# Side-chain replacements in an antibody against a bacterial endonuclease

Target, a bacterial endonuclease: MTGTVYLLHFDQPYRHARHYTGWTTNLGARLNEHATGHGARLLTVITEAGIGWRLARTWPGTRTRERRLKTQGGASRRCPLCGITPRHGVYQ

Starting antibody Fv, numbered sequentially along each chain: VH: EVQLVESGGGLVQPGGSLRLSCAASGFTISKYAIHWVRQAPGKGLEWVGALYGSGTTDYNSNLKSRFTISRDTSKNTVYLQMNSLRAEDTAVYYCARAPYLYTNGTLAYWGQGTLVTVSS VL: DIQMTQSPSSLSASVGDRVTITCRASESVVVLLSWYQQKPGKAPKLLIYNANTLQSGVPSRFSGSGSGTDFTLTISSLQPEDFATYYCKQGLGLTLTFGQGTKVEIK

A model of the two together, with the target as the first chain:
């Protein structure tokens, strides 16, 4: 089933996690579930820690794509809010 | 009841500085994102920036060199420090709160605003 | 920055009319679009968030639709208290941006 793969970005890390990758067929409803404590346990935990979060990116796809992205790791490289900082002096 | 009250607006000369306050009641500011939004007379709304529960900040890319958002949690108050003020900074300044720690800018609660006039 | 363009800039309507306001983003904002109502001298009031979710306490005559770049606010039967200016706002970009506003006036 095709839906939306999405990436959430935390405003600061919780332990070693800075992101959450998920899949849904209704992104607006799923974001509301996360926001109200009825979503993923990690989102409940970071909310209890006072850590804000936001939707950073989406891709079309199935749960297979979501699982592949989770297995690959490297969420920060896919997050536009994290961006890889250029080496010193690249743009003078 | 969730309430936000802005204060500290007034008349200031170009190049001057001003600090606005957003006093919150009915909730603890460290648990929510607080945003500043401004509106020049007769114009639309412009997002200024946000302070998140963690203490991190984001700013409108056009304003971030001159404006700083901070808080004093003991007073349950958020501040907007504005430096090097220009005529185009003349506006009503609102603070607003997101309904959750979800920070994509859903602004459910608003103060009444405070007017800043930068006279040339 | 993501630019938000509303159409129309203003409209005149009568009580009972169906009113439609559109908002276009310069790049996809997915569903991160909210709608606000503002009356003169007052702060904005949230109506719709995540494109189509009605805020608590907002009358059901208000509805939102769209995703990606094209969004619509609809008032199914305009009431006297609905004469106001309406703004859309995207929540995806690093800088959050509003549309320029749509003023709804009594005919």
């Amino acid at each position: 089933m095709t839906g939306t793969v999405y990436l959430l970005h935390f405003d600061q890390p919780y332990r070693h996690a800075r992101h959450y990758t998920g899949w849904t067929t209704n992104l607006g409803a799923r974001l509301n579930e996360h926001a109200t404590g009825h979503g993923a346990r990690l989102l409940t935990v970071i909310t209890e820690a006072g850590i804000g979060w936001r939707l950073a990116r989406t891709w079309p796809g199935t749960r297979t794509r979501e699982r592949r992205l989770k297995t690959q790791g490297g969420a920060s490289r896919r997050c536009p809010l994290c961006g890889i900082t250029p080496r010193h002096g690249v743009y003078q | 009841e969730v309430q936000l009250v802005e204060s500290g607006g007034g008349l200031v000369q170009p190049g001057g500085s001003l600090r606005l306050s957003c006093a919150a009641s009915g909730f603890t500011i460290s648990k929510y994102a607080i945003h500043w939004v401004r509106q020049a007379p007769g114009k639309g709304l412009e997002w200024v920036g946000a302070l998140y529960g963690s203490g991190t900040t984001d700013y409108n890319s056009n304003l971030k060199s001159r404006f700083t958002i901070s808080r004093d949690t003991s007073k349950n108050t958020v501040y907007l420090q504005m430096n090097s003020l220009r005529a185009e900074d003349t506006a009503v300044y609102y603070c607003a709160r997101a309904p959750y720690l979800y920070t994509n800018g859903t602004l459910a609660y608003w103060g009444q605003g405070t007017l800043v006039t930068v006279s040339s | 920055d993501i630019q938000m363009t509303q159409s129309p800039s203003s409209l005149s309507a009568s009580v009972g009319d169906r009113v439609t306001i559109t908002c276009r983003a310069s790049e996809s904002v997915v569903v991160l679009l909210s709608w606000y109502q503002q009356k003169p001298g007052k702060a904005p009031k949230l109506l719709i968030y995540n494109a189509n979710t009605l805020q608590s306490g907002v009358p059901s005559r208000f509805s939102g639709s769209g995703s990606g770049t094209d969004f619509t606010l609809t008032i199914s039967s305009l009431q006297p208290e609905d004469f106001a200016t309406y703004y859309c706002k995207q929540g995806l970009g690093l800088t959050l941006t509003f549309g320029q506003g749509t003023k709804v006036e009594i005919k």

All structures and binding changes here were computational predictions, not laboratory measurements.

## Trial 1: heavy G53->H and D58->N

In CDR-H2, heavy G53 grazed target D11 and G50, while heavy D58 formed a salt bridge with target R54. With histidine and asparagine in their places, the predicted effect was negative. The histidine hydrogen-bonded to target D11, but the pose shifted and the asparagine found no steady partner. Losing the charge pair probably outweighed the gain.

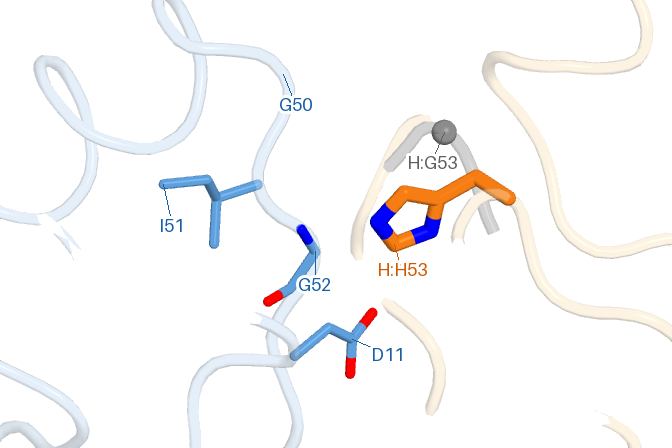
Heavy G53->H near target D11 and G52, with the old side chain gray, the new orange and the target blue. In every panel, a dashed line is a polar contact in that particular model; the description keeps to bonds found in a majority of the models.

## Trial 2: heavy Y100->H and L101->F

These CDR-H3 replacements changed heavy Y100, which lay against target A35 and T36, and heavy L101, which touched target T47 and G50 and bonded backbone to backbone with W53. The variant scored above the start and became the running best. The histidine kept only target A35 and the phenylalanine only T47, so the contacts did not explain the gain.

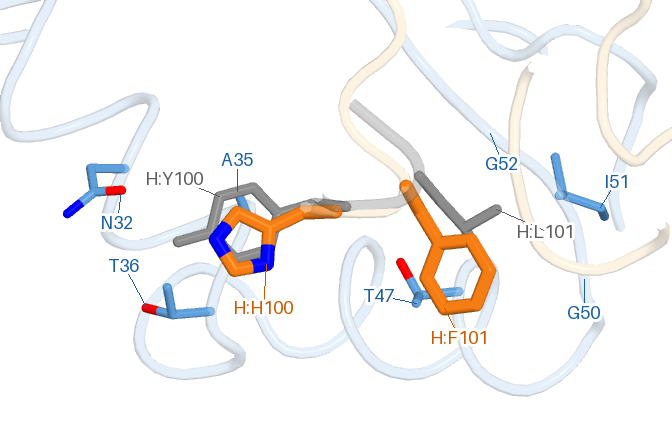
Heavy Y100->H and L101->F near target A35, T36 and T47.

## Trial 3: heavy T56->S and T103->D, light Y49->G

Heavy T56 hydrogen-bonded to the backbone of target D11, heavy T103 to that of W53, and light Y49 brushed target N32. Replacing all three had a strongly negative predicted effect and left no reliable pose. A carboxylate pressed against the target's strand may have been costly.

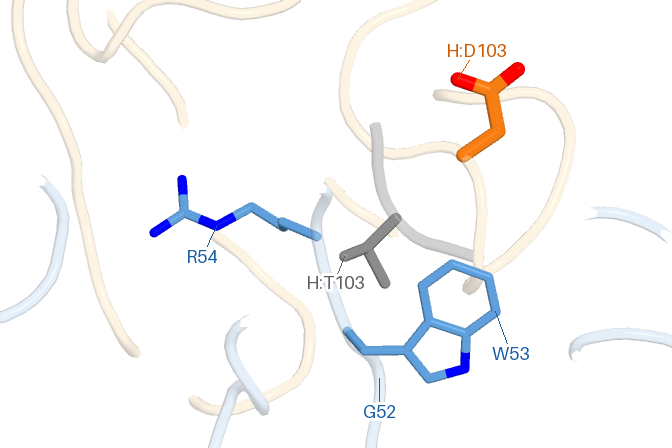
Heavy T103->D near target G52, W53 and R54.

## Trial 4: light L32->W, N50->F and L92->V

Light L32, in CDR-L1, rested on target L55. Light N50 skimmed target G28 and L31, and light L92 skimmed L55 and A56. The variant scored far below the running best, with its placement uncertain. Two new aromatic rings may have crowded the site.

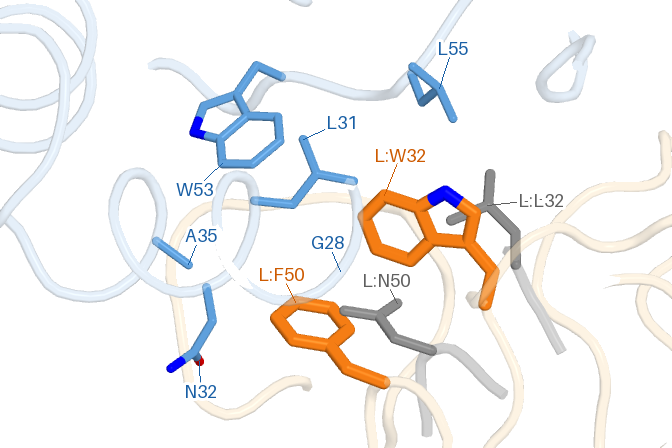
Light L32->W and N50->F near target G28, L31 and L55.

## Trial 5: heavy Y52->S, H100->W and N104->F

Heavy Y52 packed against target D11 and R54, hydrogen-bonding to the latter, and heavy H100 touched A35. Heavy N104 contacted target R54 and bonded to the L55 backbone. The predicted effect was sharply negative. Serine and phenylalanine could not reproduce those bonds, and heavy T103 lost its backbone pairing with target W53 as the pose moved. The tryptophan's added contact with target T36 was apparently poor compensation.

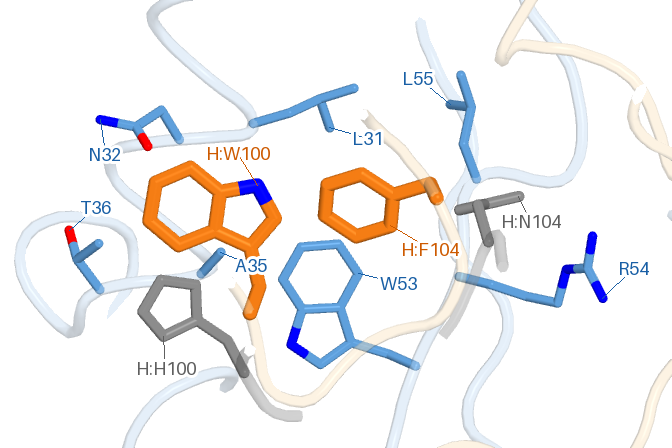
Heavy H100->W and N104->F near target A35, T36, W53 and L55.

## Trial 6: heavy D58->E and Y102->W, light L92->Y

Heavy D58 paired with target R54, heavy Y102 leaned on L31 and W53, and light L92 lay at the edge of L55 and A56. With all three enlarged, the design scored below the running best. The tryptophan reached target A35 and the tyrosine bonded to the A56 backbone, but the glutamate formed no salt bridge and heavy Y52 no longer packed against target R54. That pairing may require the right length as well as charge.

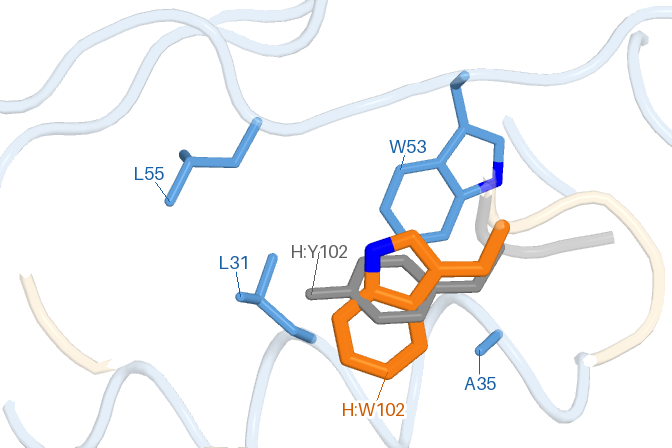
Heavy Y102->W near target L31, A35 and W53.

## Trial 7: heavy H100->W, F101->M and N104->V

Within CDR-H3, heavy H100 met target A35, heavy F101 met T47, and heavy N104 held R54 and L55. The triple replacement fell far below the running best and yielded no dependable pose. Valine's inability to form the asparagine's hydrogen bond was one possible cause.

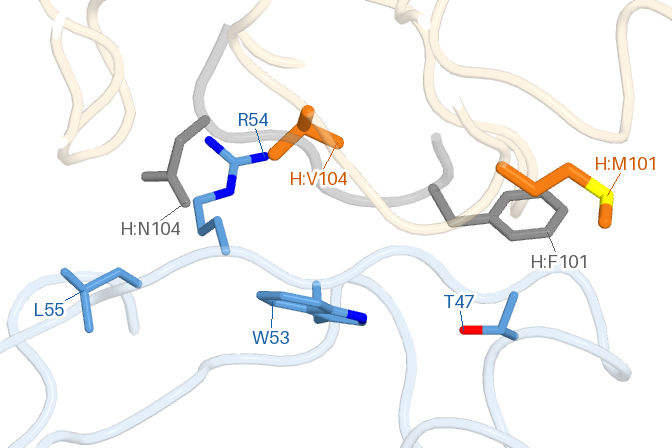
Heavy F101->M and N104->V near target T47, R54 and L55.

## Trial 8: heavy T103->G, light Y49->F and T53->I

Heavy T103 touched target G52 and bonded to W53 through both backbone and side chain. Light Y49, a framework residue, grazed target N32, while light T53 in CDR-L2 had no steady contact. The predicted effect was positive, and all three replacements were carried forward.

Glycine preserved the backbone pairing, so the threonine hydroxyl seemed dispensable. Both new light side chains packed against target N32, and light N50 gained a hydrogen bond to the G28 backbone. Closer coverage of this helix may have helped, though no replacement was tested alone.

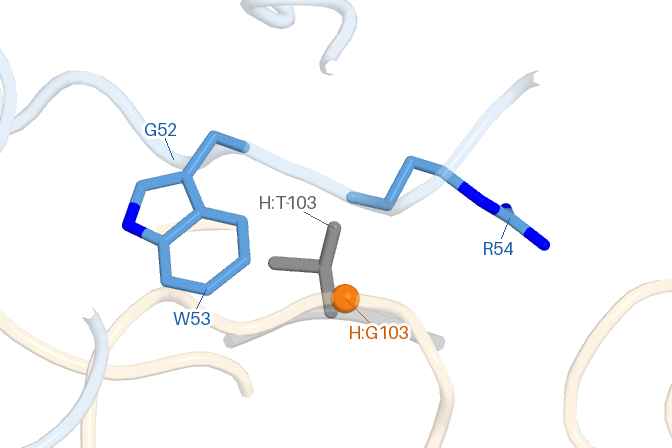
Heavy T103->G near target G52, W53 and R54.

## Trial 9: heavy F101->W and N104->E, light G91->E

Heavy F101 now covered target T47 and G50 through G52, heavy N104 bonded to the L55 backbone, and light G91 just reached R54. Introducing tryptophan and two glutamates had a large negative predicted effect, and no trustworthy pose emerged. Burying the new charges may have cost more than attraction to target R54 could repay.

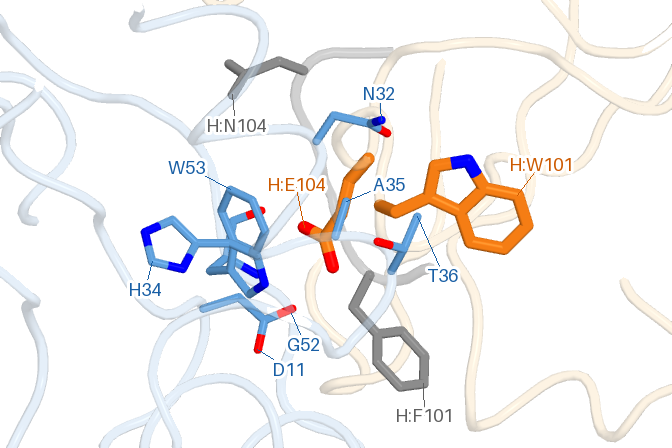
Heavy F101->W and N104->E, overlaid on the earlier design's pose, with target A35, G52 and W53.

## Trial 10: heavy T56->R, light L32->Y

Heavy T56 by now only brushed target D11, and light L32 still sat against L55. The variant scored far below the running best and could not be placed reliably. Arginine might have been repelled by target R54, or tyrosine might have been too bulky beside L55.

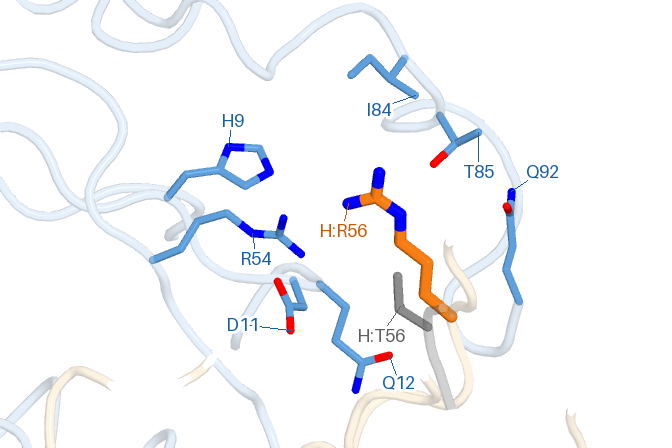
Heavy T56->R near target D11, Q12 and R54.

## Trial 11: heavy F101->L and Y102->G, light V30->T

Heavy F101 spanned target T47 to G52 and paired with the W53 backbone, heavy Y102 lay on W53, and light V30 touched T58. This combination scored above the running best and replaced it.

The restored leucine kept the packing without the backbone bond, the glycine scarcely touched the target, and the threonine stayed on target T58. Light V31 gained contact with target G28. A trimmer CDR-H3 may have settled more easily, but the contacts offered no clear explanation.

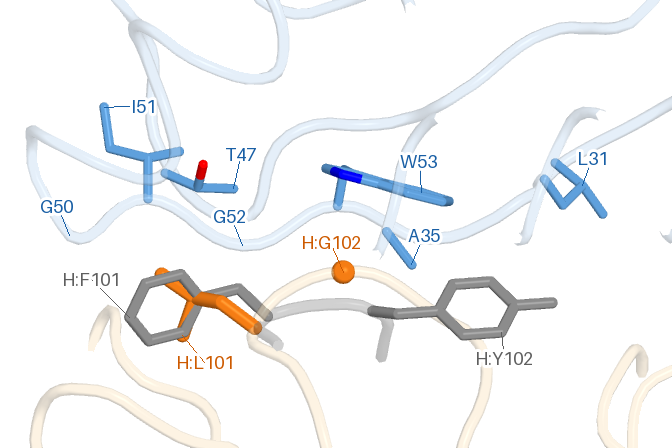
Heavy F101->L and Y102->G near target T47, G50, G52 and W53.

## Trial 12: heavy G103->L, light T30->F and L94->S

Heavy G103 paired with the backbone of target W53, light T30 touched T58, and light L94 grazed L81. The predicted effect of replacing them was strongly negative. The phenylalanine stayed on target T58, but the leucine met A35 instead of W53, and the hydrogen bonds from heavy Y52 and N104 vanished. Added bulk may have pried CDR-H3 off the strand.

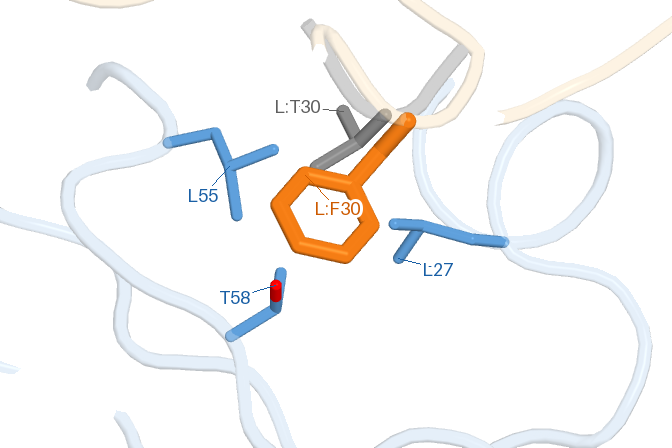
Light T30->F near target L27, L55 and T58.

## Trial 13: heavy G53->S and S54->I, light V31->A

Heavy G53 and S54 bordered target D11, and light V31 covered target L27 and G28. The variant landed far below the running best, without a credible pose. Isoleucine may have suited the acidic neighbour poorly, while alanine offered the helix less nonpolar surface.

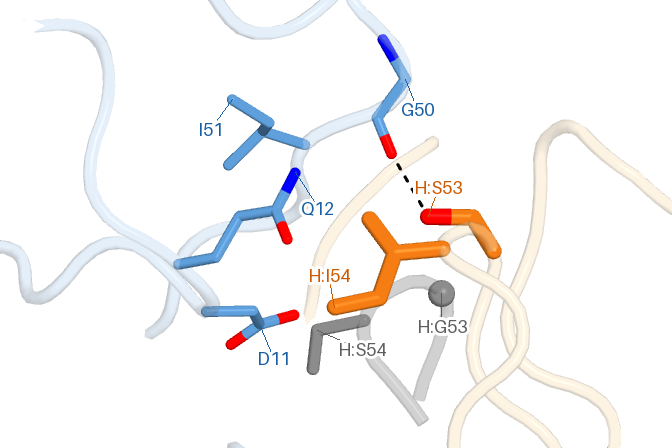
Heavy G53->S and S54->I near target D11 and Q12.

## Trial 14: heavy Y52->R, G53->Y and L101->Y

Heavy Y52 held target R54, heavy G53 lay just beside D11, and heavy L101 covered T47 and G50 through G52. Here the predicted effect was steeply negative and the pose unresolved. Setting one arginine against another was a plausible liability.

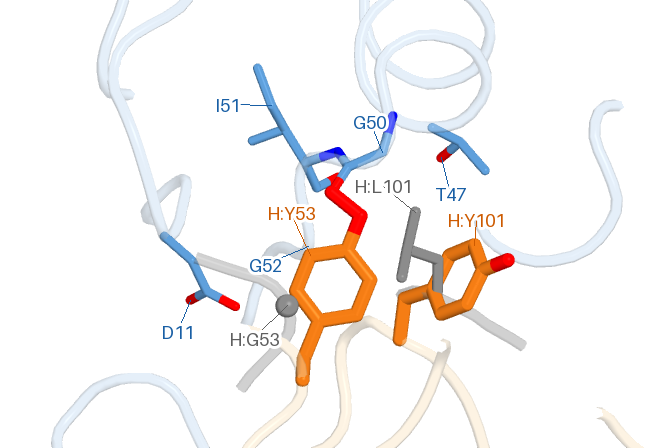
Heavy G53->Y and L101->Y near target D11, T47 and G50.

## Trial 15: heavy Y52->D and S54->H

Heavy Y52 both packed against and hydrogen-bonded to target R54, while heavy S54 touched D11. With aspartate and histidine there, the design scored far below the running best. The histidine met target Q12, and the aspartate made no lasting contact. Its complementary charge apparently could not substitute for the ring's reach and surface.

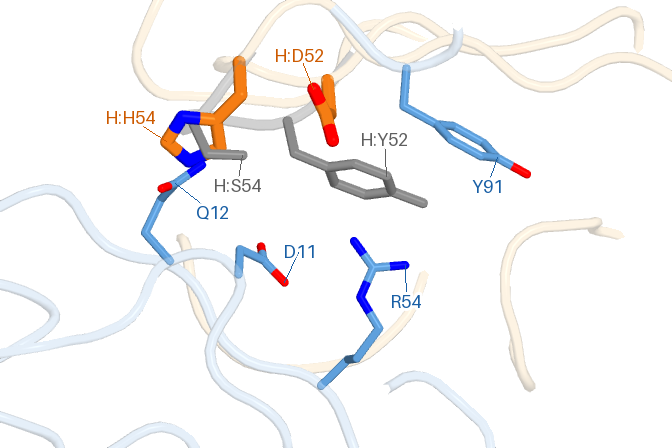
Heavy Y52->D and S54->H near target D11, Q12 and R54.

## Trial 16: heavy N104->L, light T30->F and L32->K

Heavy N104 and light L32 both contacted target L55, and light T30 rested on T58. The predicted effect was large and negative, with no reliable placement. Losing the amide's hydrogen bond and putting a charge beside the target's leucine could both have contributed.

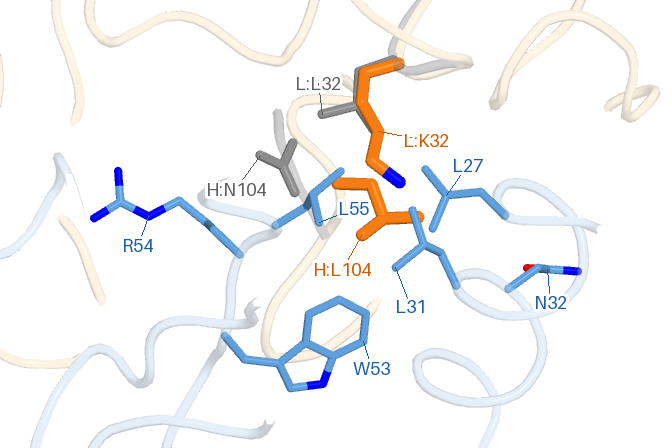
Heavy N104->L and light L32->K, overlaid on the earlier design's pose, with target R54 and L55.

## The final design and the target's preferences

The best design came from trial 11 and scored far above the start, with a confidently predicted interface. It carried heavy Y100->H, Y102->G and T103->G, with light V30->T, Y49->F and T53->I.

Final sequence: VH: EVQLVESGGGLVQPGGSLRLSCAASGFTISKYAIHWVRQAPGKGLEWVGALYGSGTTDYNSNLKSRFTISRDTSKNTVYLQMNSLRAEDTAVYYCARAPHLGGNGTLAYWGQGTLVTVSS VL: DIQMTQSPSSLSASVGDRVTITCRASESVTVLLSWYQQKPGKAPKLLIFNANILQSGVPSRFSGSGSGTDFTLTISSLQPEDFATYYCKQGLGLTLTFGQGTKVEIK

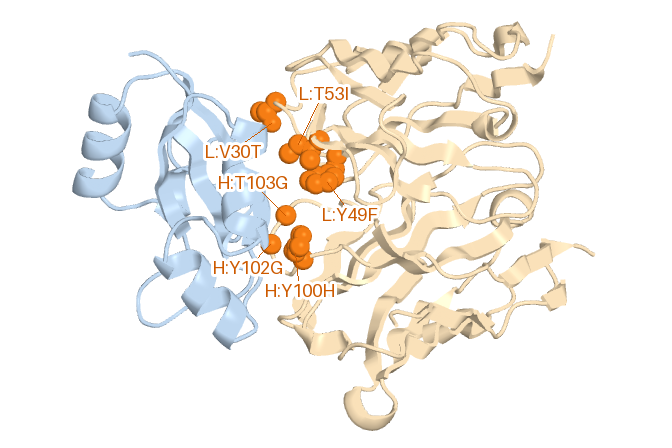
The final complex, with the target pale blue, the binder pale orange and changed side chains as orange spheres.

The predictions favored a binder built around the target's W53 to L55 strand. This meant tyrosine at heavy 52 and aspartate at heavy 58 for target R54, a small heavy 103 pairing with the W53 backbone, and asparagine at heavy 104 bonding to the L55 backbone. Around that core, they favored moderate nonpolar side chains: heavy L101 over target T47 and G50 through G52, light V31 on L27 and G28, light L32 on L55, and light F49 and I53 against N32.

Since replacements came in groups, each preference remained an inference. The patterns to avoid were disturbing the partners of target R54, losing the heavy N104 amide, and adding bulk or charge at heavy 103 or light 32. New contacts did not make up for those changes in predicted binding.